Side-chain swaps in a nanobody designed against an ArsR-type protein

The target is an HTH arsR-type domain-containing protein.

Target sequence: MVGTNARVAELAASLKLLGDPTRLTLLSYLKQKELCVCELVDALNVSQPAISQHLKKLRLAGIVQERKQGTWVYYSLNQQLPDYVSVILKALPDQQLPSCDNPNCCK

Starting nanobody, numbered sequentially along the chain: EVQLVESGGGLVQTGDSLRLSCAASGSISGIIVSAWFRQAPGKQRELVARVPVGADPQYADFAKVRFTISRDTAKQTVYLQMSSLRPEDTAVYYCAVLYDGDEYWGQGTQVTVSS

Predicted starting complex, target first:
């Protein structure tokens, strides 16, 4: 039956995707502004490969979208999000937007 | 581990319809997103459509009118119904799922639309 039990299991898996502090922190920044990977690495103080892995999962899930401009890659929230995601995003705190201390950070 | 097998590709004419299927194998209660991507020769892979659990399908602009993504969770299969096909739709089509925090991809199926 594709009904209630299958839906509960699917929702549980979706919550596992969002049940990562790094991914939630990324989303708390991205709900405020489009940011590049460099800015996110600086803001979270987490390695770039780790940030990239988190962003790929969020992108496949349709939570974030990617925009390439020259050599820079930017991320922002997708405009159409599942209701449960929107509720979680509203619960996240606002973040101090990064000022990007590295002069080679994207502009 | 999830294995994805696409089928339904082929050579068709402009204006034809084609239905792609992606069957998942393994123990996979808990797929949270199913999606189709495509890659034309010399171009980057691009989203065609995705369907998150608990949400309406989402489409790329080129697909919004002509393509429909659907999922049969009982059969663990995702479909892409393509209509009014054009030569620019020629590409390898890949299905992808997000399961248990990891992404899985199929091998791709070729769709060729002749003018």
């Amino acid at each position: 039956m594709v009904g209630t039990n299958a839906r509960v299991a699917e929702l549980a898996a979706s919550l596992k995707l969002l049940g990562d502090p790094t991914r939630l922190t990324l989303l708390s920044y991205l709900k405020q502004k489009e940011l590049c990977v460099c800015e996110l690495v600086d803001a979270l103080n987490v390695s770039q490969p780790a940030i990239s892995q988190h962003l790929k999962k969020l992108r496949l899930a349709g939570i974030v979208q990617e925009r390439k401009q020259g050599t820079w890659v930017y991320y922002s929230l997708n405009q159409q999000l599942p209701d449960y995601v929107s509720v979680i995003l509203k619960a996240l705190p606002d973040q101090q937007l990064p000022s990007c201390d590295n002069p080679n950070c994207c502009k | 581990e999830v294995q994805l097998v696409e089928s339904g590709g082929g050579l068709v004419q402009t204006g034809d319809s084609l239905r792609l299927s992606c069957a998942a194998s393994g123990s996979i209660s808990g797929i949270i997103v199913s999606a189709w991507f495509r890659q034309a020769p010399g171009k980057q892979r691009e989203l065609v459509a995705r369907v998150p659990v608990g949400a309406d399908p989402q489409y790329a602009d080129f697909a919004k009118v002509r393509f429909t993504i659907s999922r049969d969770t009982a059969k663990q299969t995702v479909y892409l119904q393509m209509s009014s096909l054009r030569p620019e739709d020629t590409a390898v089509y890949y299905c992808a799922v997000l399961y248990d925090g990891d992404e899985y991809w199929g091998q791709g199926t070729q769709v060729t639309v002749s003018s």

All structures and changes in binding described here are computational predictions, and none has been confirmed by measurement.

The first candidate, G101L, modelled in complex with the target, is seemingly a stronger binder and becomes the current lead. The starting design has no reliable pose, whereas Leu101 in CDR3 now rests against the target's helical Leu17 and hydrogen-bonds through its backbone to Lys57. Leucine plausibly supplies a nonpolar anchor that glycine cannot.

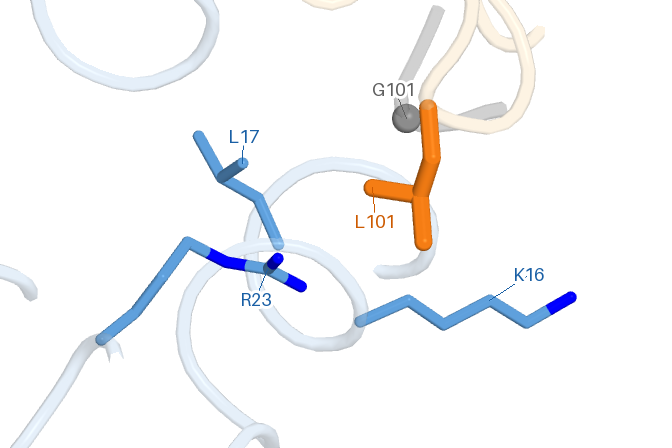
G101L is shown near target Lys16, Leu17 and Arg23, with the old side chain gray, the new orange and target residues blue. Each close-up shows one of several predicted models, with close polar atoms joined by dashes; the description keeps to bonds found in a majority of the models.

The R50L/L101Y variant's predicted grip is far looser than the lead's. In the lead, Arg50 in CDR2 hydrogen-bonds to the backbone of target Arg59 and lies against Gly62. Leucine cannot make that side-chain bond, and tyrosine may be too bulky beside target Leu17. No dependable pose remains, and either swap could be responsible.

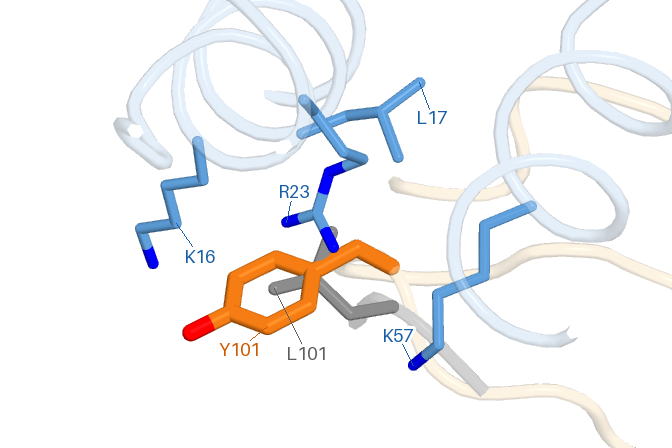
L101Y is shown with target Lys16, Leu17, Arg23 and Lys57.

Against the current lead, R50Y/P57S likely loses heavily on predicted binding. The complex is again uncertain. The binder's Pro57 has no steady target contact, so losing Arg50's backbone bond is the more direct explanation, although serine could also loosen CDR2.

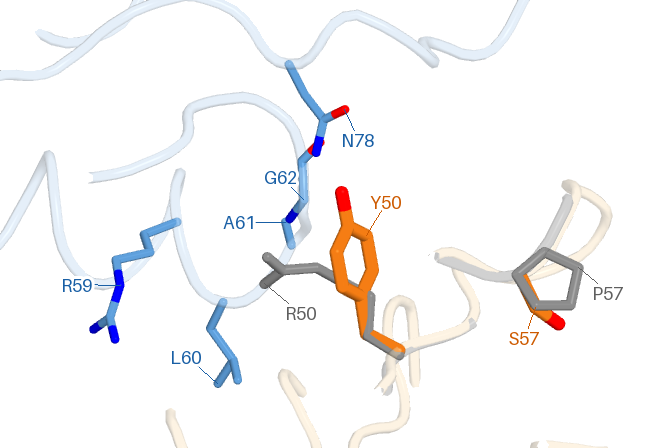
R50Y/P57S is laid onto the earlier pose near target Arg59, Leu60, Ala61, Gly62 and Asn78.

Grafting I31V/Q58I onto the lead loosens its predicted grip. Ile31 in CDR1 only grazes target Glu10, but Gln58 in CDR2 hydrogen-bonds to Asn78 and the Gln80 backbone in a target loop. Isoleucine has no polar group to replace the amide, which may be why the model finds no settled pose.

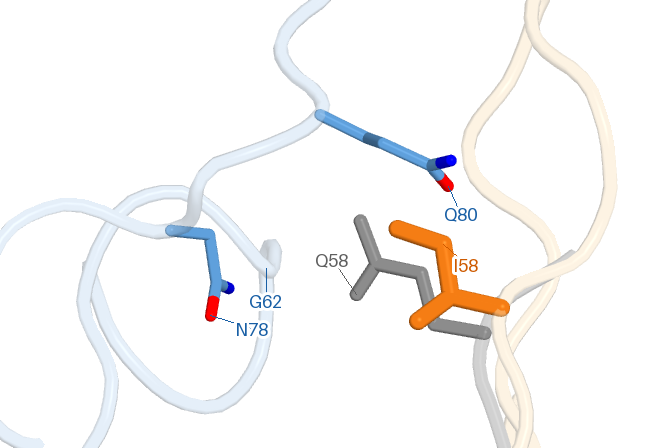
Q58I is shown with target Gly62, Asn78 and Gln80.

The modelled A96R/E103K variant is seemingly a far weaker binder. In the lead's CDR3, Ala96 brushes target Leu60, and Glu103 lies against Lys56 and Leu60. The swaps bring positive charge toward a helix bearing Lys56 and Lys57, so repulsion or crowding may account for the loss of a reliable pose.

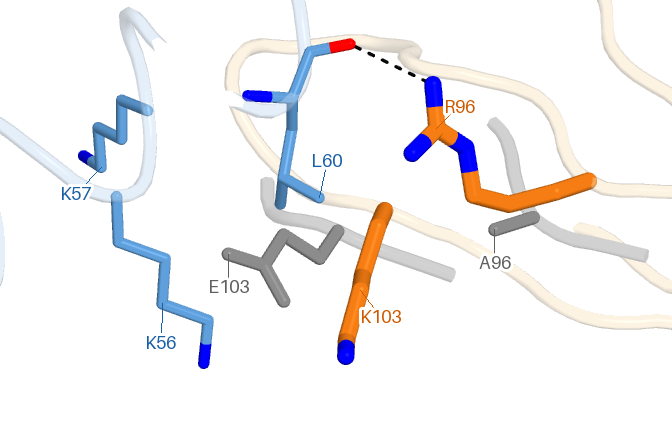
E103K and A96R are shown with target Lys56, Lys57 and Leu60.

The G30E/P57I variant's predicted grip is no tighter or looser than before, and the lead stays. Gly30 skims target Ala9, Glu10 and Ala13, Glu30 skims only Ala9, and position 57 still has no steady partner. Elsewhere, binder Gln44 reaches target Lys68 and binder Asp102 forms a salt bridge with Lys57, without evident net benefit.

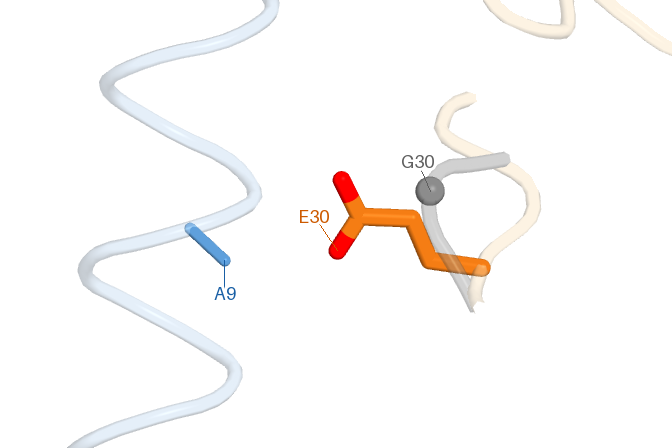
G30E is shown near target Ala9, with the old binder laid onto the new pose.

Against the current lead, V53A/G54F likely wins on predicted binding by a wide margin, and both CDR2 swaps are carried forward. Gly54 hardly reaches target Pro82, whereas Phe54 nestles among Arg7, Glu10, Leu11 and Tyr84. Ala53 keeps valine's contact with Glu10 and adds a backbone hydrogen bond to Arg7. The ring probably covers nonpolar surface while its smaller neighbour lets the loop approach, though their contributions are not separated.

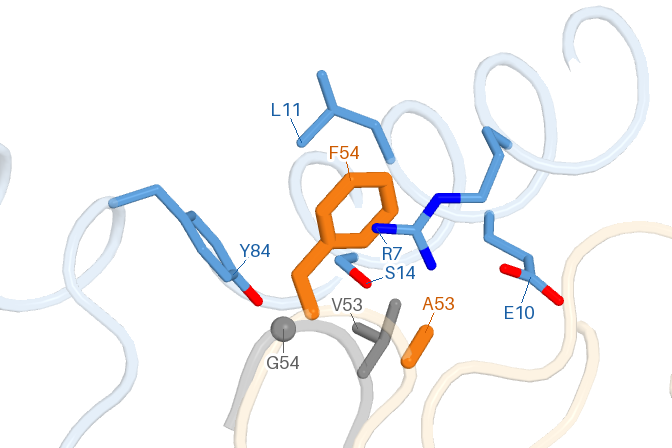
G54F and V53A are shown with target Arg7, Glu10, Leu11, Ser14 and Tyr84.

Grafting I32L/F54M onto the new lead greatly loosens its predicted grip. Met54 retains only Tyr84 from the ring's target partners, and Ala53 loses its bond to Arg7. In CDR1, Leu32 keeps target Ser14 and Leu17 but trades Ala13 for Ala61. A flexible chain seems a poor substitute for the flat ring, and a new salt bridge from binder Asp100 to target Lys16 does not compensate.

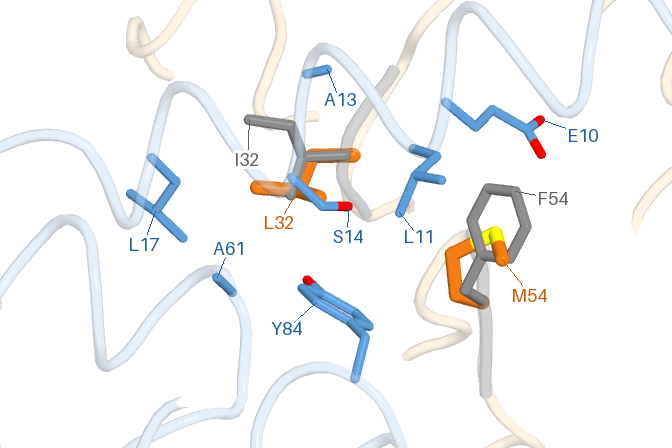
F54M and I32L are shown with target Glu10, Leu11, Ala13, Ser14, Leu17, Ala61 and Tyr84.

The V33A/A53V variant, modelled with the target, is seemingly a weaker binder. Val33 in CDR1 touches target Leu60 and Ala61, but alanine reaches only Ala61. Restoring Val53 keeps the Glu10 contact and forfeits the backbone bond to Arg7, while binder Arg50 trades a backbone bond to Leu60 for one to Val64. Both lost packing and altered bonding may contribute.

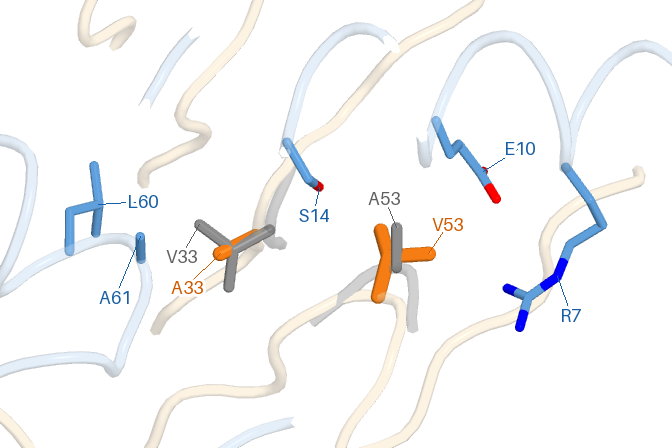
A53V and V33A are shown with target Arg7, Glu10, Ser14, Leu60 and Ala61.

The S29A/I32R variant's predicted grip is far looser than the lead's. Ser29 makes only glancing contact with target Ala9, whereas Ile32 sits against Ala13, Ser14 and Leu17. A long, charged arginine probably suits this largely nonpolar helix face poorly, and no credible pose emerges.

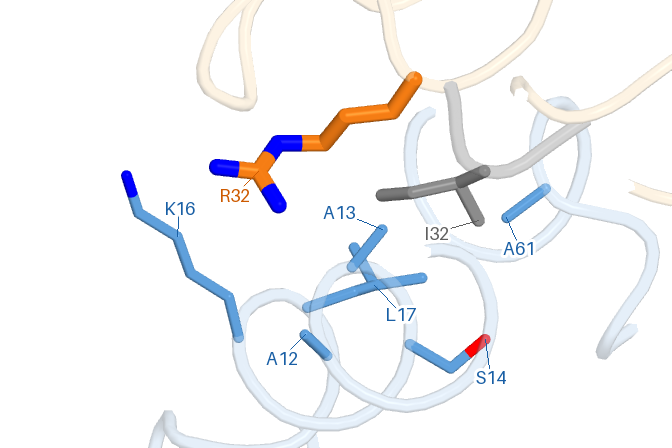
I32R is shown with target Ala12, Ala13, Ser14, Lys16, Leu17 and Ala61.

Against the current lead, A55G/D100N likely wins on predicted binding, and both swaps are kept. Gly55 in CDR2 makes less contact with target Pro82 than alanine does, and neither Asp100 nor Asn100 in CDR3 has a steady partner. Binder Gln58 regains a hydrogen bond to Asn78, perhaps because glycine lets the loop adjust, but the swapped residues' own contacts do not explain the gain.

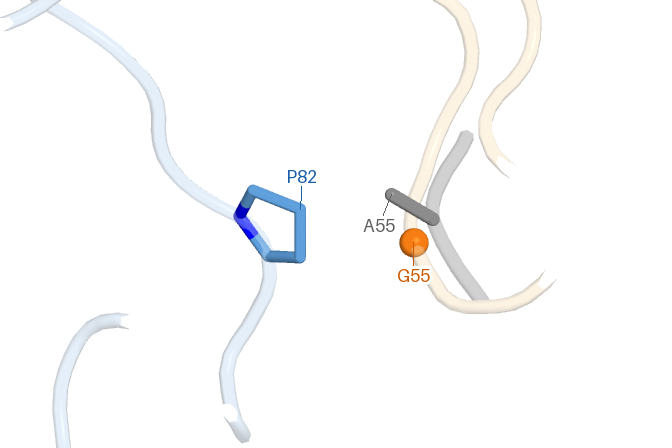
A55G is shown beside target Pro82.

Grafting G55Q/E103Y onto this lead greatly loosens its predicted grip. Gln55 presses on target Pro82 and bonds to the Gln80 backbone, while Tyr103 bonds to the Leu60 backbone but gives up Lys56. Meanwhile, binder Val33 loses Leu60, and Arg50 loses both its Leu60 bond and its Gly62 contact. The larger side chains appear to make new contacts at the expense of more useful ones.

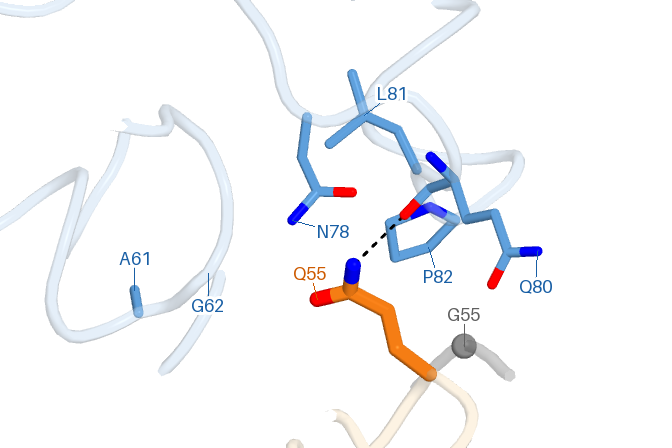
G55Q is shown with target Ala61, Gly62, Asn78, Gln80, Leu81 and Pro82.

The modelled I31H/L98M variant is seemingly a stronger binder and becomes the lead. His31 settles against target Glu10, which isoleucine only grazes, and its polar ring plausibly suits that acidic neighbour. In CDR3, Met98 keeps Leu60 and exchanges Leu17 for Lys57. Binder Leu101 also gains target Lys16, and a like-charge approach between binder Arg71 and target Arg7 disappears. Neither swap can be credited alone.

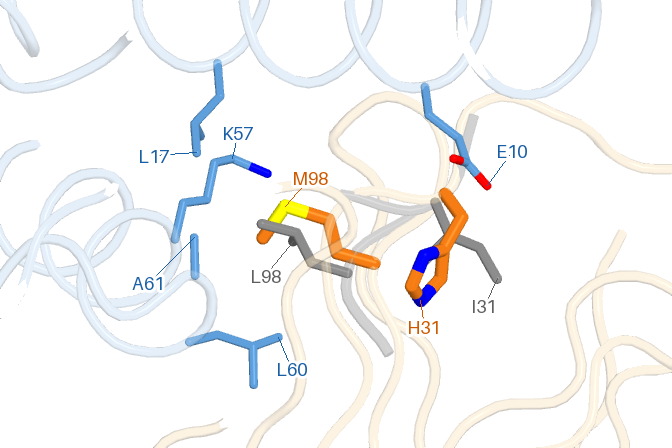
L98M and I31H are shown with target Glu10, Leu17, Lys57, Leu60 and Ala61.

The V33L/F54L variant's predicted grip is far looser than before. Its pose is unresolved, but the longer Leu33 may crowd target Leu60 and Ala61, and Leu54 may fail to span the surface from Arg7 to Tyr84. Together with the Met54 candidate, this suggests that shape matters at position 54 as well as hydrophobicity.

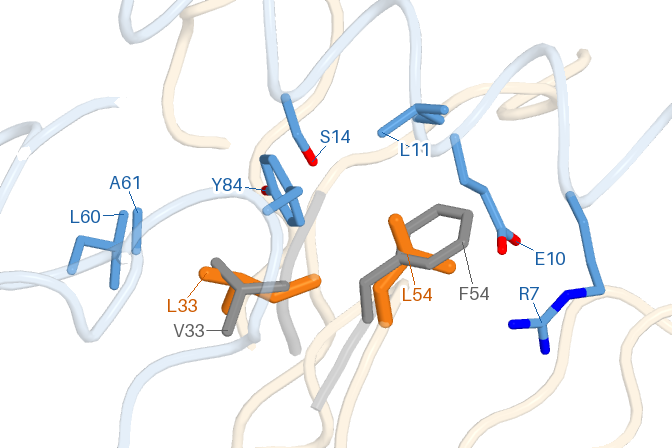
F54L and V33L are shown with target Arg7, Glu10, Leu11, Ser14, Leu60, Ala61 and Tyr84.

Against the current lead, I32L/M98T likely loses heavily on predicted binding. In the lead, Ile32 contacts target Ala13, and Met98 contacts Lys57 and Leu60. Threonine is shorter and more polar than either methionine or the earlier leucine, and Leu32 shifts the branch point beside the target helix. Either change might explain why the docking becomes uncertain.

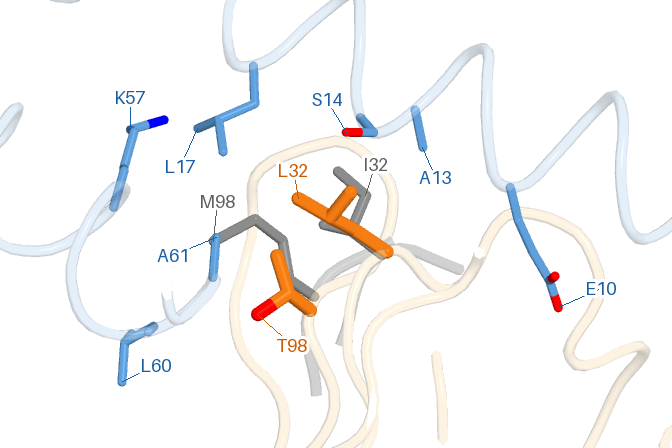
I32L and M98T are shown with target Glu10, Ala13, Ser14, Leu17, Lys57, Leu60 and Ala61.

Grafting R50D/Q58Y onto the lead greatly loosens its predicted grip. No trustworthy pose survives. Aspartate cannot donate Arg50's hydrogen bonds to the backbone of target Arg59 and Leu60, and tyrosine is unlikely to reproduce the Gln58 amide's bonds to Asn78 and Gln80.

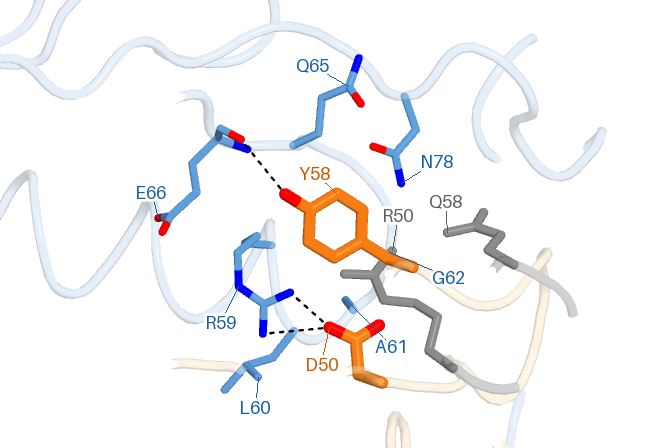
R50D and Q58Y are shown with target Arg59, Leu60, Ala61, Gly62, Gln65, Glu66 and Asn78.

The Q58L/L101A variant, modelled with the target, is seemingly a far weaker binder. Leu58 lacks the hydrogen-bonding amide, and Ala101 is probably too short to cover target Lys16 and Leu17. As with the starting Gly101, the model cannot place the binder with confidence.

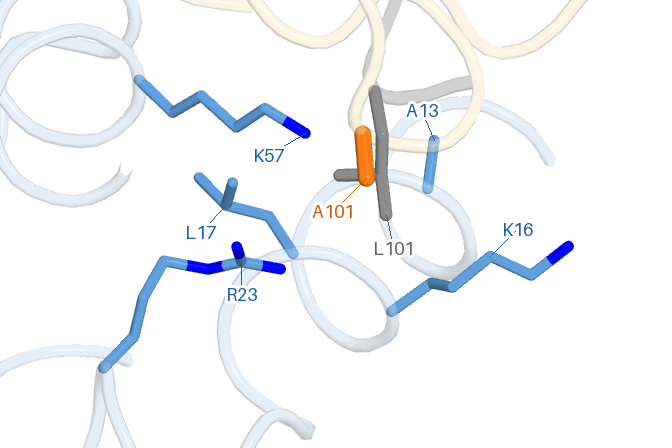
L101A is shown with target Ala13, Lys16, Leu17, Arg23 and Lys57.

The best design overall carries I31H/V53A/G54F/A55G/L98M/D100N/G101L. It is predicted to bind far better than the starting nanobody, with a confidently modelled interface.

Final sequence: EVQLVESGGGLVQTGDSLRLSCAASGSISGHIVSAWFRQAPGKQRELVARVPAFGDPQYADFAKVRFTISRDTAKQTVYLQMSSLRPEDTAVYYCAVMYNLDEYWGQGTQVTVSS

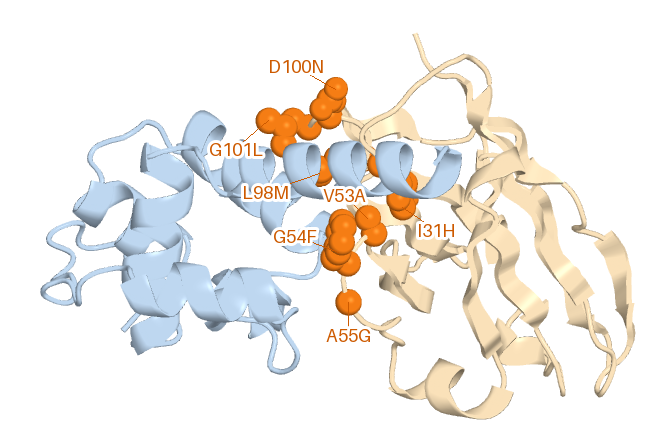
The whole final complex is shown with the target pale blue, the binder pale orange and side chains that differ from the start as orange spheres.

The predictions favor well-fitted nonpolar side chains against the target's helices: leucine at 101 for Lys16 and Leu17, phenylalanine at 54 for Arg7, Glu10, Leu11 and Tyr84, and small residues on either side of that ring. Binder Ile32 covers target Ala13, while Val33, Met98 and framework Phe37 gather around Leu60. Polar contacts complete the interface, with binder Arg50 bonding to the Arg59 and Leu60 backbone, Gln58 to Asn78 and Gln80, and Gln44 to Lys68. Binder Glu103 pairs with target Lys56, and His31 and Arg71 meet Glu10.

The predictions disfavor replacing Arg50 or Gln58, substituting an aliphatic chain for Phe54, reshaping positions 32, 33 or 101, shortening 98, enlarging 55, and bringing positive charge toward target Lys56 and Lys57. These cautions all come from paired swaps, so the cost of each individual change remains an inference.